# Designing a nanobody against a DUF1433 domain-containing protein

Target sequence: MKESEKQALFQEAEAKAVKYFKDKYEMNVVITSKELLPEMALDSIAMEGHVVDQEDQEFTISYDYNDKKIKNFGMSPAIKAAIIEKGHDPFAK

Starting nanobody, numbered sequentially rather than by an antibody scheme: EVQLVESGGGLVQAGESLRLSCAASGSISSAKMAGWYRQPPGKQREGVAAIFRFGFPMYAESVKGRFAISKANAKNTVYLQMNSLRPEDTAVYYCKVTTRDGDYWGQGTQVTVSS

Predicted complex (target, then binder):
Amino acid sequence: MKESEKQALFQEAEAKAVKYFKDKYEMNVVITSKELLPEMALDSIAMEGHVVDQEDQEFTISYDYNDKKIKNFGMSPAIKAAIIEKGHDPFAK
Amino acid sequence: EVQLVESGGGLVQAGESLRLSCAASGSISSAKMAGWYRQPPGKQREGVAAIFRFGFPMYAESVKGRFAISKANAKNTVYLQMNSLRPEDTAVYYCKVTTRDGDYWGQGTQVTVSS
């Protein structure tokens, strides 16, 4: 994969992750790392981040760039609690 | 700095199981990712399984349903349970841990599956 293609996928993945949290939980998030997983033949970008100004409200999330879908994510206890306080269900699909 | 040591490899017959262990010299509870990679003879290294910080696993399609990755934070150890082994699973298996400070790799353990 060319470096320019990798950076384009990273921008796409970050935008999808940010939009996912904004649309679903009304949260503004920061993506702090992105890793392309071509070595695993998973066609995914793994990302880590947290809610803006709330560094303990952490998550991991993946973006499948063939399906164009957010998949496979984890959440810290702090971000789960914050989602519930906003009136949302962190366990809902 | 984290040092990783793999163990549990060996010679087995097709259809048998092996459990690989990856012992870390430091805490892996906050690691971004821990995973297993393999390098078959004469081929490029490929990803097998990964487990992310909050416990969610991902697998290569060729091993789904046969392999299971897990992490024991209290023991600073990552495991790979390999069931229904096939000759094409023959490879050197490497553990990788990704932290905020960078990537760390083990030295590898040989797995050989005979028909």
């Amino acid at each position: 994969m060319k470096e320019s293609e990798k950076q384009a996928l990273f921008q796409e993945a970050e935008a999808k992750a940010v939009k996912y949290f904004k649309d679903k939980y009304e949260m503004n998030v920061v993506i702090t790392s992105k890793e392309l997983l071509p070595e695993m033949a998973l066609d995914s970008i793994a990302m880590e981040g947290h809610v803006v100004d709330q560094e303990d409200q952490e998550f991991t999330i993946s973006y499948d760039y063939n399906d164009k879908k957010i998949k496979n994510f984890g959440m810290s206890p702090a971000i789960k609690a914050a989602i519930i306080e906003k009136g949302h269900d962190p366990f809902a699909k | 700095e984290v040092q990783l040591v793999e163990s549990g490899g060996g010679l087995v017959q097709a259809g048998e199981s092996l459990r690989l262990s990856c012992a870390a010299s430091g805490s892996i509870s906050s690691a971004k990712m821990a995973g297993w990679y393999r390098q078959p003879p004469g081929k490029q290294r490929e990803g097998v399984a990964a487990i992310f910080r909050f416990g969610f696993p991902m697998y290569a399609e060729s091993v789904k349903g046969r392999f299971a990755i897990s992490k024991a934070n209290a023991k600073n150890t990552v495991y790979l349970q390999m069931n229904s082994l096939r000759p094409e699973d023959t490879a050197v298996y490497y553990c990788k841990v990704t932290t905020r400070d960078g990537d760390y790799w083990g030295q590898g353990t040989q797995v050989t599956v005979s028909s």

All structures here are computer models, so every effect on binding is a prediction, not a measurement.

## Round 1: T98E

This substitution replaces the binder's Thr98, in CDR3, whose contacts are unknown because the starting design has no reliable placement on the target. Does the variant hold on more tightly? The prediction says yes, and it becomes the template, the best design so far, on which further substitutions are made.

Glu98 lies near the target's Glu35. Like charges repel, so this contact does not explain the gain.

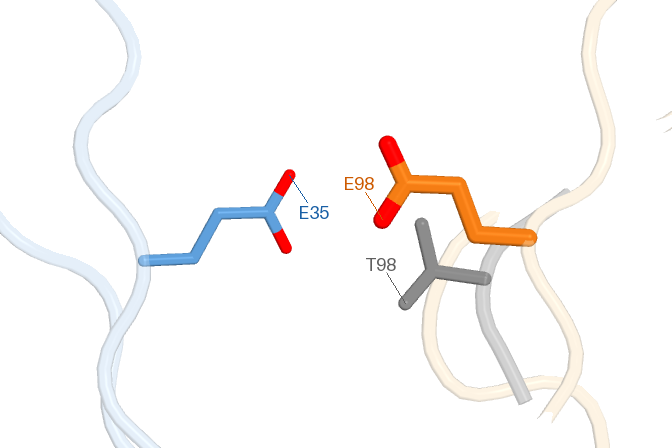
T98E near the target's Glu35, with the old side chain gray, the new one orange and target residues blue. Dashes in these pictures mark polar contacts in a single prediction; only those that persist from model to model count as bonds in the text.

## Round 2: R53N

The binder's Arg53, in CDR2, forms a salt bridge with the target's Glu58. What is asparagine likely to do to binding? Likely diminish it, so Arg53 stays.

The variant no longer settles convincingly on the target. Short, neutral asparagine cannot replace the charge pairing, which may help anchor the loop.

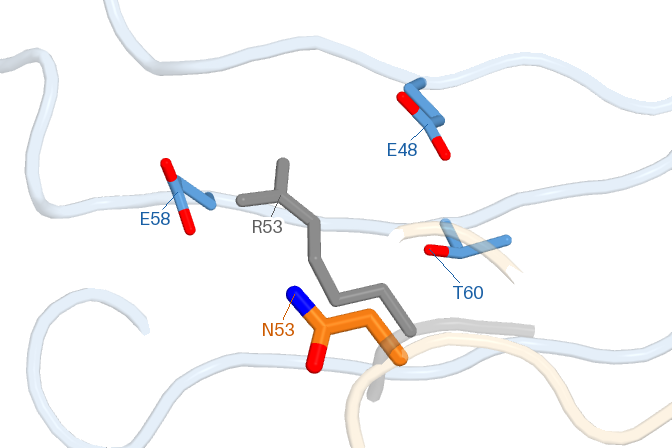
R53N with the target's Glu48, Glu58 and Thr60.

## Round 3: F56M

The binder's Phe56, in CDR2, rests against the target's Thr60, Ser62, Asn72 and Phe73. Should methionine be avoided here? No, it greatly boosts predicted binding and joins the template.

Met56 keeps those partners and adds the target's Ile61, although the binder's Ala50 loses touch with the target's Met40. A flexible, nonpolar chain probably fits these strands better than a rigid ring.

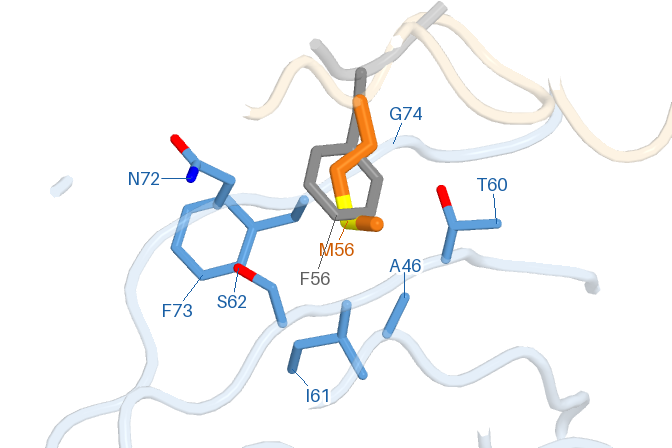
F56M with the target's Ala46, Thr60, Ile61, Ser62, Asn72, Phe73 and Gly74.

## Round 4: P57L

The binder's neighboring Pro57 makes a backbone hydrogen bond to the target's Asn72. With leucine in its place, does predicted binding go down? No, it goes up, and Leu57 is carried forward.

Leu57 only grazes Asn72, while the binder's Lys32 gains a hydrogen bond to the target's Ser33. Removing proline's backbone constraint may let the binder settle differently.

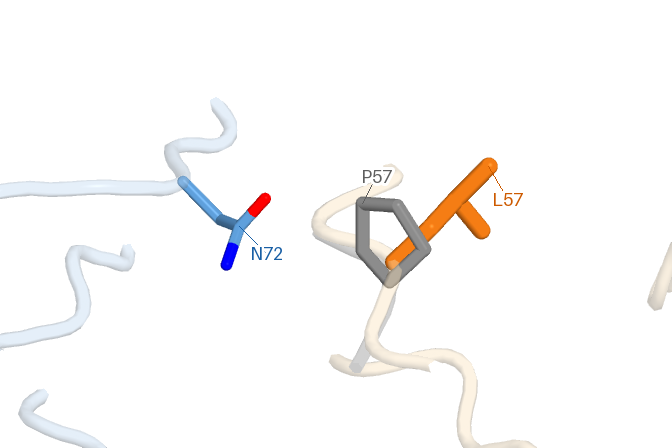
P57L beside the target's Asn72.

## Round 5: M56H

The binder's Met56 now lies against the target's Ala46, Thr60, Ile61, Ser62, Asn72 and Phe73. Does a histidine variant grip more tightly? Seemingly not; its modeled grip loosens sharply, and methionine stays.

His56 hydrogen-bonds to Thr60 and Ser62 but loses Ala46. The binder's Lys32 gains contact with the target's Glu48, and its Phe52 and Phe54 with Thr60, while its Arg53 loses a backbone hydrogen bond to Thr60. The new polar bonds apparently cannot make up for methionine's fit.

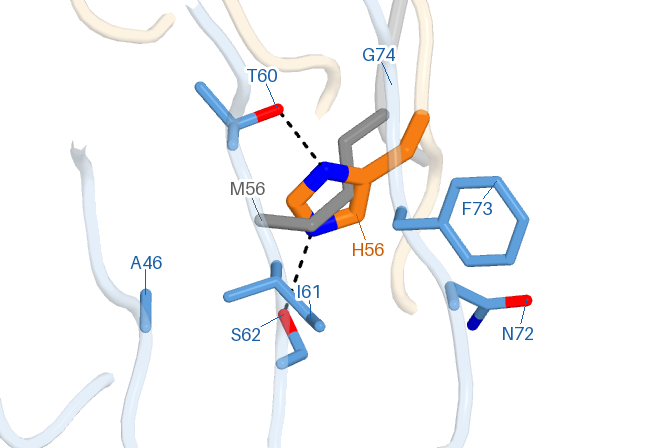
M56H with the target's Ala46, Thr60, Ile61, Ser62, Asn72, Phe73 and Gly74.

## Round 6: R53Q/F54Y/E98N

The binder's Arg53 forms salt bridges with the target's Glu48 and Glu58 and a backbone hydrogen bond to Thr60. Its Phe54 covers the target's Glu58, Phe59, Gly74, Met75 and Ser76, and its Glu98 sits near Glu35. What are glutamine, tyrosine and asparagine, respectively, likely to do to binding? Likely weaken it greatly, so the template stands.

Gln53 keeps the backbone bond but loses both salt bridges. Tyr54 hydrogen-bonds to Glu58 but loses Phe59, and Asn98 has no lasting contact. The missing positive charge is a plausible cause, given round 2, but the three effects cannot be separated.

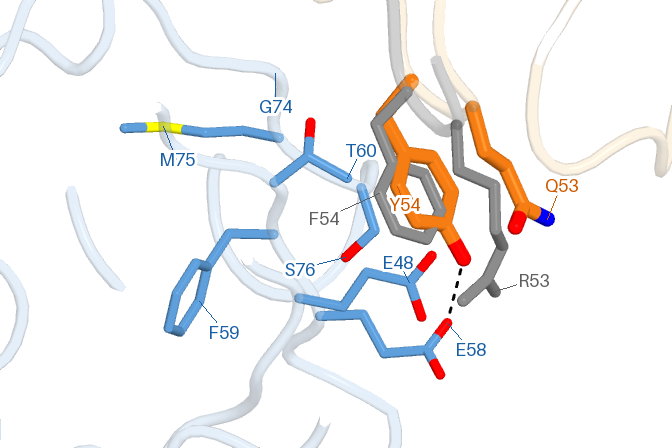
F54Y and R53Q with the target's Glu48, Glu58, Phe59, Thr60, Gly74, Met75 and Ser76.

## Round 7: S30D/M33K/R100P

The binder's Ser30 and Met33, in CDR1, and Arg100, in CDR3, make no stable contact with the target. Should this trio of substitutions be avoided? No, predicted binding improves, and all three enter the template.

Lys33 forms a salt bridge with the target's Glu35, while Asp30 and Pro100 find no steady partner. The bond between the binder's Lys32 and the target's Ser33 disappears. The salt bridge is an appealing explanation, but M33K is not tested alone.

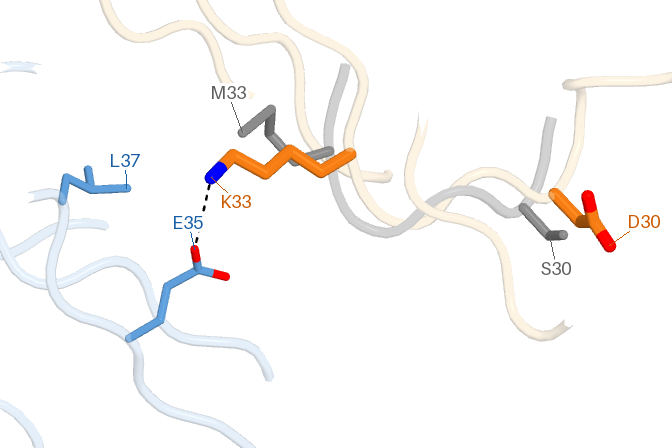
M33K and S30D with the target's Glu35 and Leu37.

## Round 8: T99N

The binder's Thr99, in CDR3, has no regular partner on the target. With asparagine there, does predicted binding fall? No, it stays about level, and Thr99 remains.

Asn99 is equally unengaged, which probably explains why this polar exchange matters little.

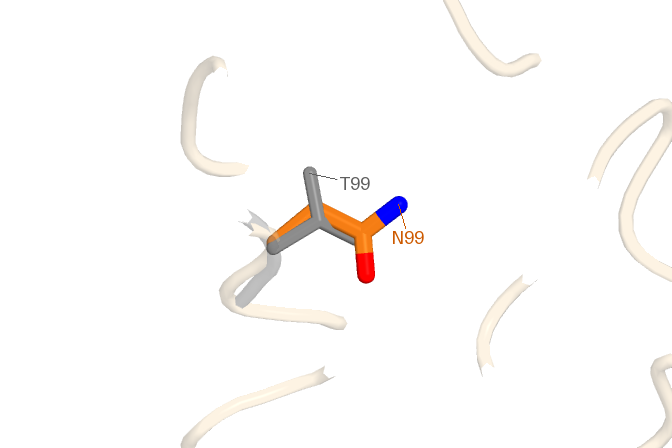
T99N, with no target residue near enough to be drawn.

## Round 9: M56H

In the updated template, the binder's Met56 still touches the target's Ala46, Thr60, Ile61, Ser62, Asn72 and Phe73. Does the histidine variant hold on more tightly in this setting? No, its predicted hold is far weaker, so Met56 stays.

His56 again hydrogen-bonds to Thr60 and Ser62 and misses Ala46. With both phenylalanine and histidine faring much worse than methionine, this site seems to prefer a pliable chain to a ring.

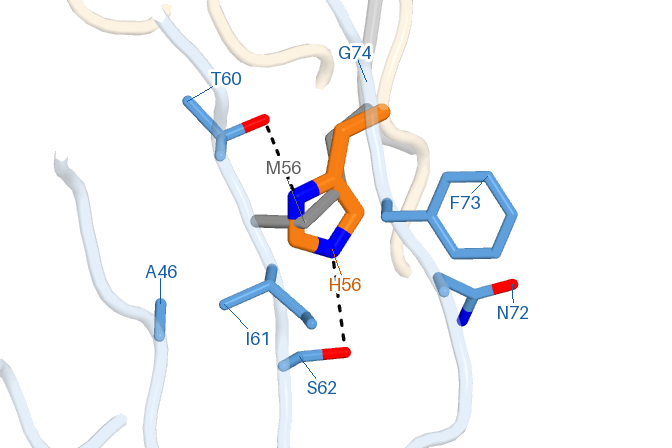
M56H among the target's Ala46, Thr60, Ile61, Ser62, Asn72, Phe73 and Gly74.

## Round 10: F54L/G55A/Y59F

In the binder's CDR2, Phe54 lies across the target's Glu58, Phe59 and Gly74 through Ser76. The binder's Gly55 brushes the target's Phe73, and its Tyr59 skims Met40 and Leu42. What are these three substitutions likely to do to binding? Likely reduce it, and none is kept.

All three new residues retain the old partners, so the contacts offer no clear explanation. Leucine may cover its patch less fully than an aromatic ring, but this round cannot single it out.

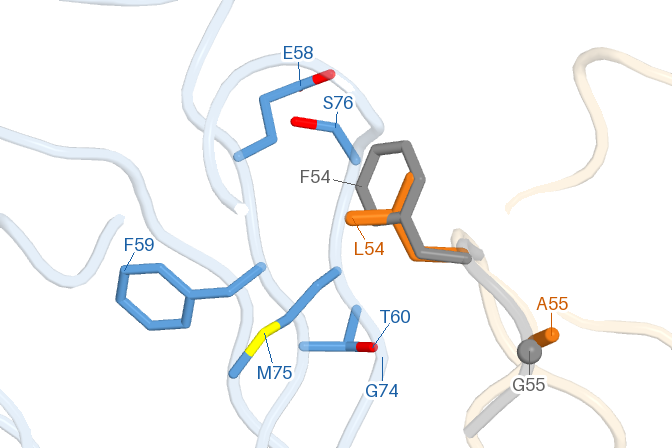
F54L and G55A with the target's Glu58, Phe59, Thr60, Gly74, Met75 and Ser76.

## Round 11: S29A

The binder's Ser29, in CDR1, makes no sustained contact with the target. Should alanine be avoided? Not necessarily; it is predicted to be neutral, and the template keeps serine.

Ala29 also lacks a partner, so the lost hydroxyl presumably did little for the interface.

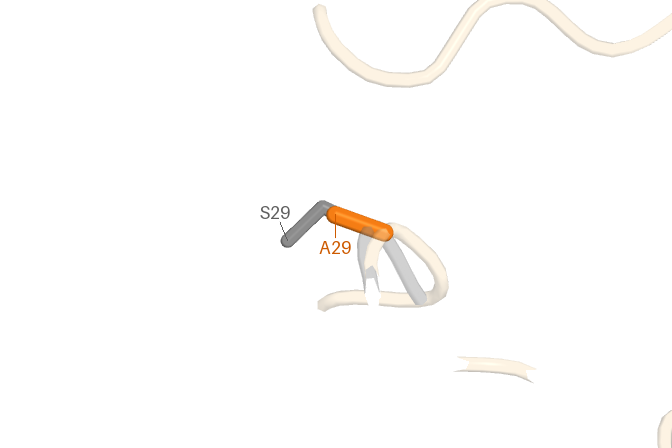
S29A, with no target residue close enough to be shown.

## Round 12: G55A

The binder's Gly55 has only a glancing contact with the target's Phe73. With alanine as the sole change, does predicted binding go down? No, it holds roughly steady, and glycine remains.

Ala55 touches Phe73 just as lightly. The extra methyl group seems tolerated, making it unlikely to explain round 10 by itself.

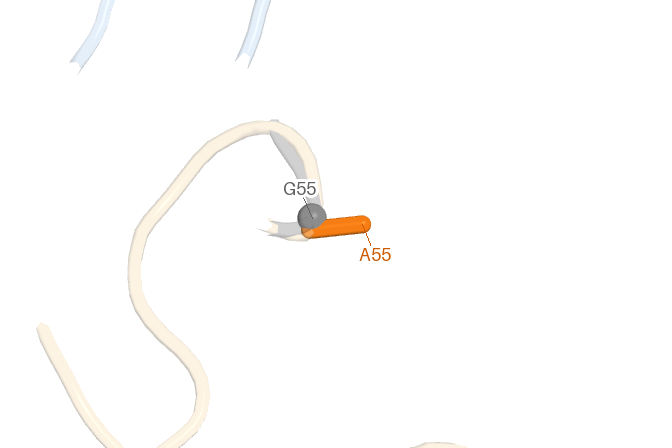
G55A, with no target residue within drawing range.

## Round 13: E98R

The binder's Glu98 still sits close to the target's similarly charged Glu35. Does the arginine variant hold on more tightly? Seemingly not; its modeled grip is similar, so Glu98 stays.

Arg98 does form a salt bridge with Glu35. Since reversing the charge changes so little, charge here may not be decisive, perhaps because the binder's Lys33 already pairs with Glu35 in the template.

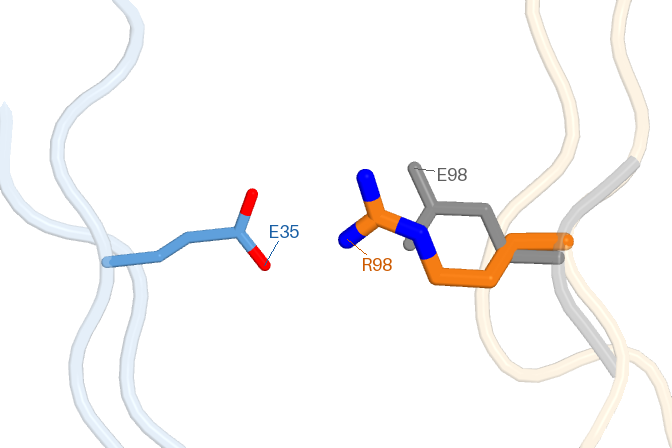
E98R beside the target's Glu35.

## Round 14: F54W

The binder's Phe54 spans the target's Glu58, Phe59, Gly74, Met75 and Ser76. What is tryptophan likely to do to binding? Likely very little, and phenylalanine is retained.

Trp54 keeps those contacts, reaches the target's Pro77 and adds a hydrogen bond between its backbone and that of Met75. The site has room for a larger ring, but phenylalanine may already supply most of the useful packing.

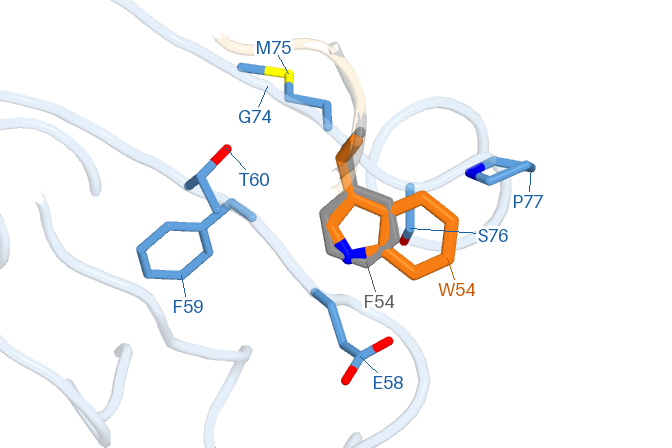
F54W with the target's Glu58, Phe59, Thr60, Gly74, Met75, Ser76 and Pro77.

## Round 15: G55F

The binder's Gly55, with no side chain, scarcely meets the target's Phe73. Should a bulky phenylalanine be avoided? Not necessarily; predicted binding is about the same, and the template is unchanged.

Phe55 also only brushes Phe73. Side chains here probably point away from the target, which would account for alanine's result too.

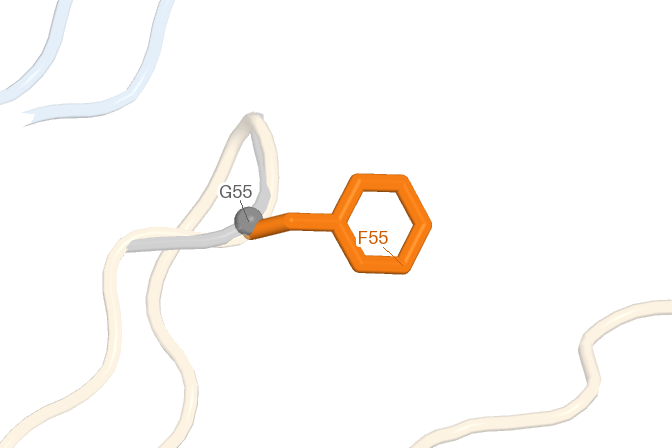
G55F, with no target residue near enough to appear.

## Round 16: Y59F

The binder's Tyr59 lightly touches the target's Met40 and Leu42. Without its hydroxyl, does predicted binding drop? No, it stays about level, and tyrosine remains.

The binder's Phe59 makes the same faint contacts. With G55A and Y59F each neutral alone, F54L becomes the main suspect in round 10, though a combined effect is possible.

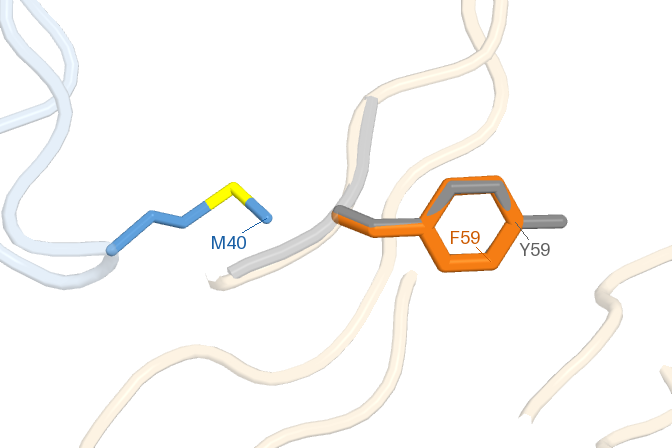
Y59F beside the target's Met40.

## What the target wants

The best design carries S30D/M33K/F56M/P57L/T98E/R100P. It has a confidently modeled interface and is predicted to bind far better than the starting nanobody.

Final sequence: EVQLVESGGGLVQAGESLRLSCAASGSISDAKKAGWYRQPPGKQREGVAAIFRFGMLMYAESVKGRFAISKANAKNTVYLQMNSLRPEDTAVYYCKVETPDGDYWGQGTQVTVSS

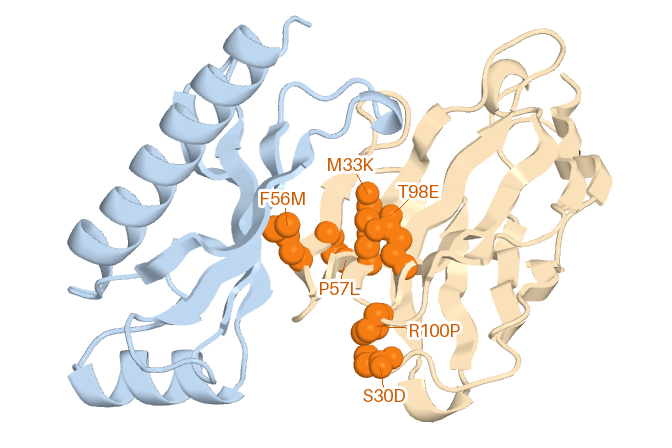
The whole final complex, with the target pale blue, the binder pale orange and side chains that differ from the start as orange spheres.

The predictions favor an interface built on CDR2 lying against the target's strands. They call for flexible, nonpolar methionine at binder position 56, covering the target's Ala46, Thr60 through Ser62, Asn72 and Phe73. They favor positively charged arginine at 53, pairing with the target's Glu48 and Glu58, and phenylalanine or tryptophan at 54, over the target's Glu58, Phe59 and Gly74 through Ser76. Leucine is preferred to proline at 57.

Around this core, the binder's Lys33 pairs with the target's Glu35, although its benefit is seen only alongside two other substitutions. Untested support comes from the binder's Phe52 against the target's Ala46, its Met58 against Leu37 and Ser62, and its framework residues Tyr37 and Gly47 at Glu39. Binder positions 29, 55, 59 and 99 tolerate the changes tried, and at 98 glutamate outperforms threonine while arginine does about as well as glutamate.

The models argue against histidine or phenylalanine at 56, against removing the charge at 53 and, more tentatively, against leucine at 54. They also caution against trusting an added hydrogen bond or salt bridge, which can appear with no gain in predicted binding.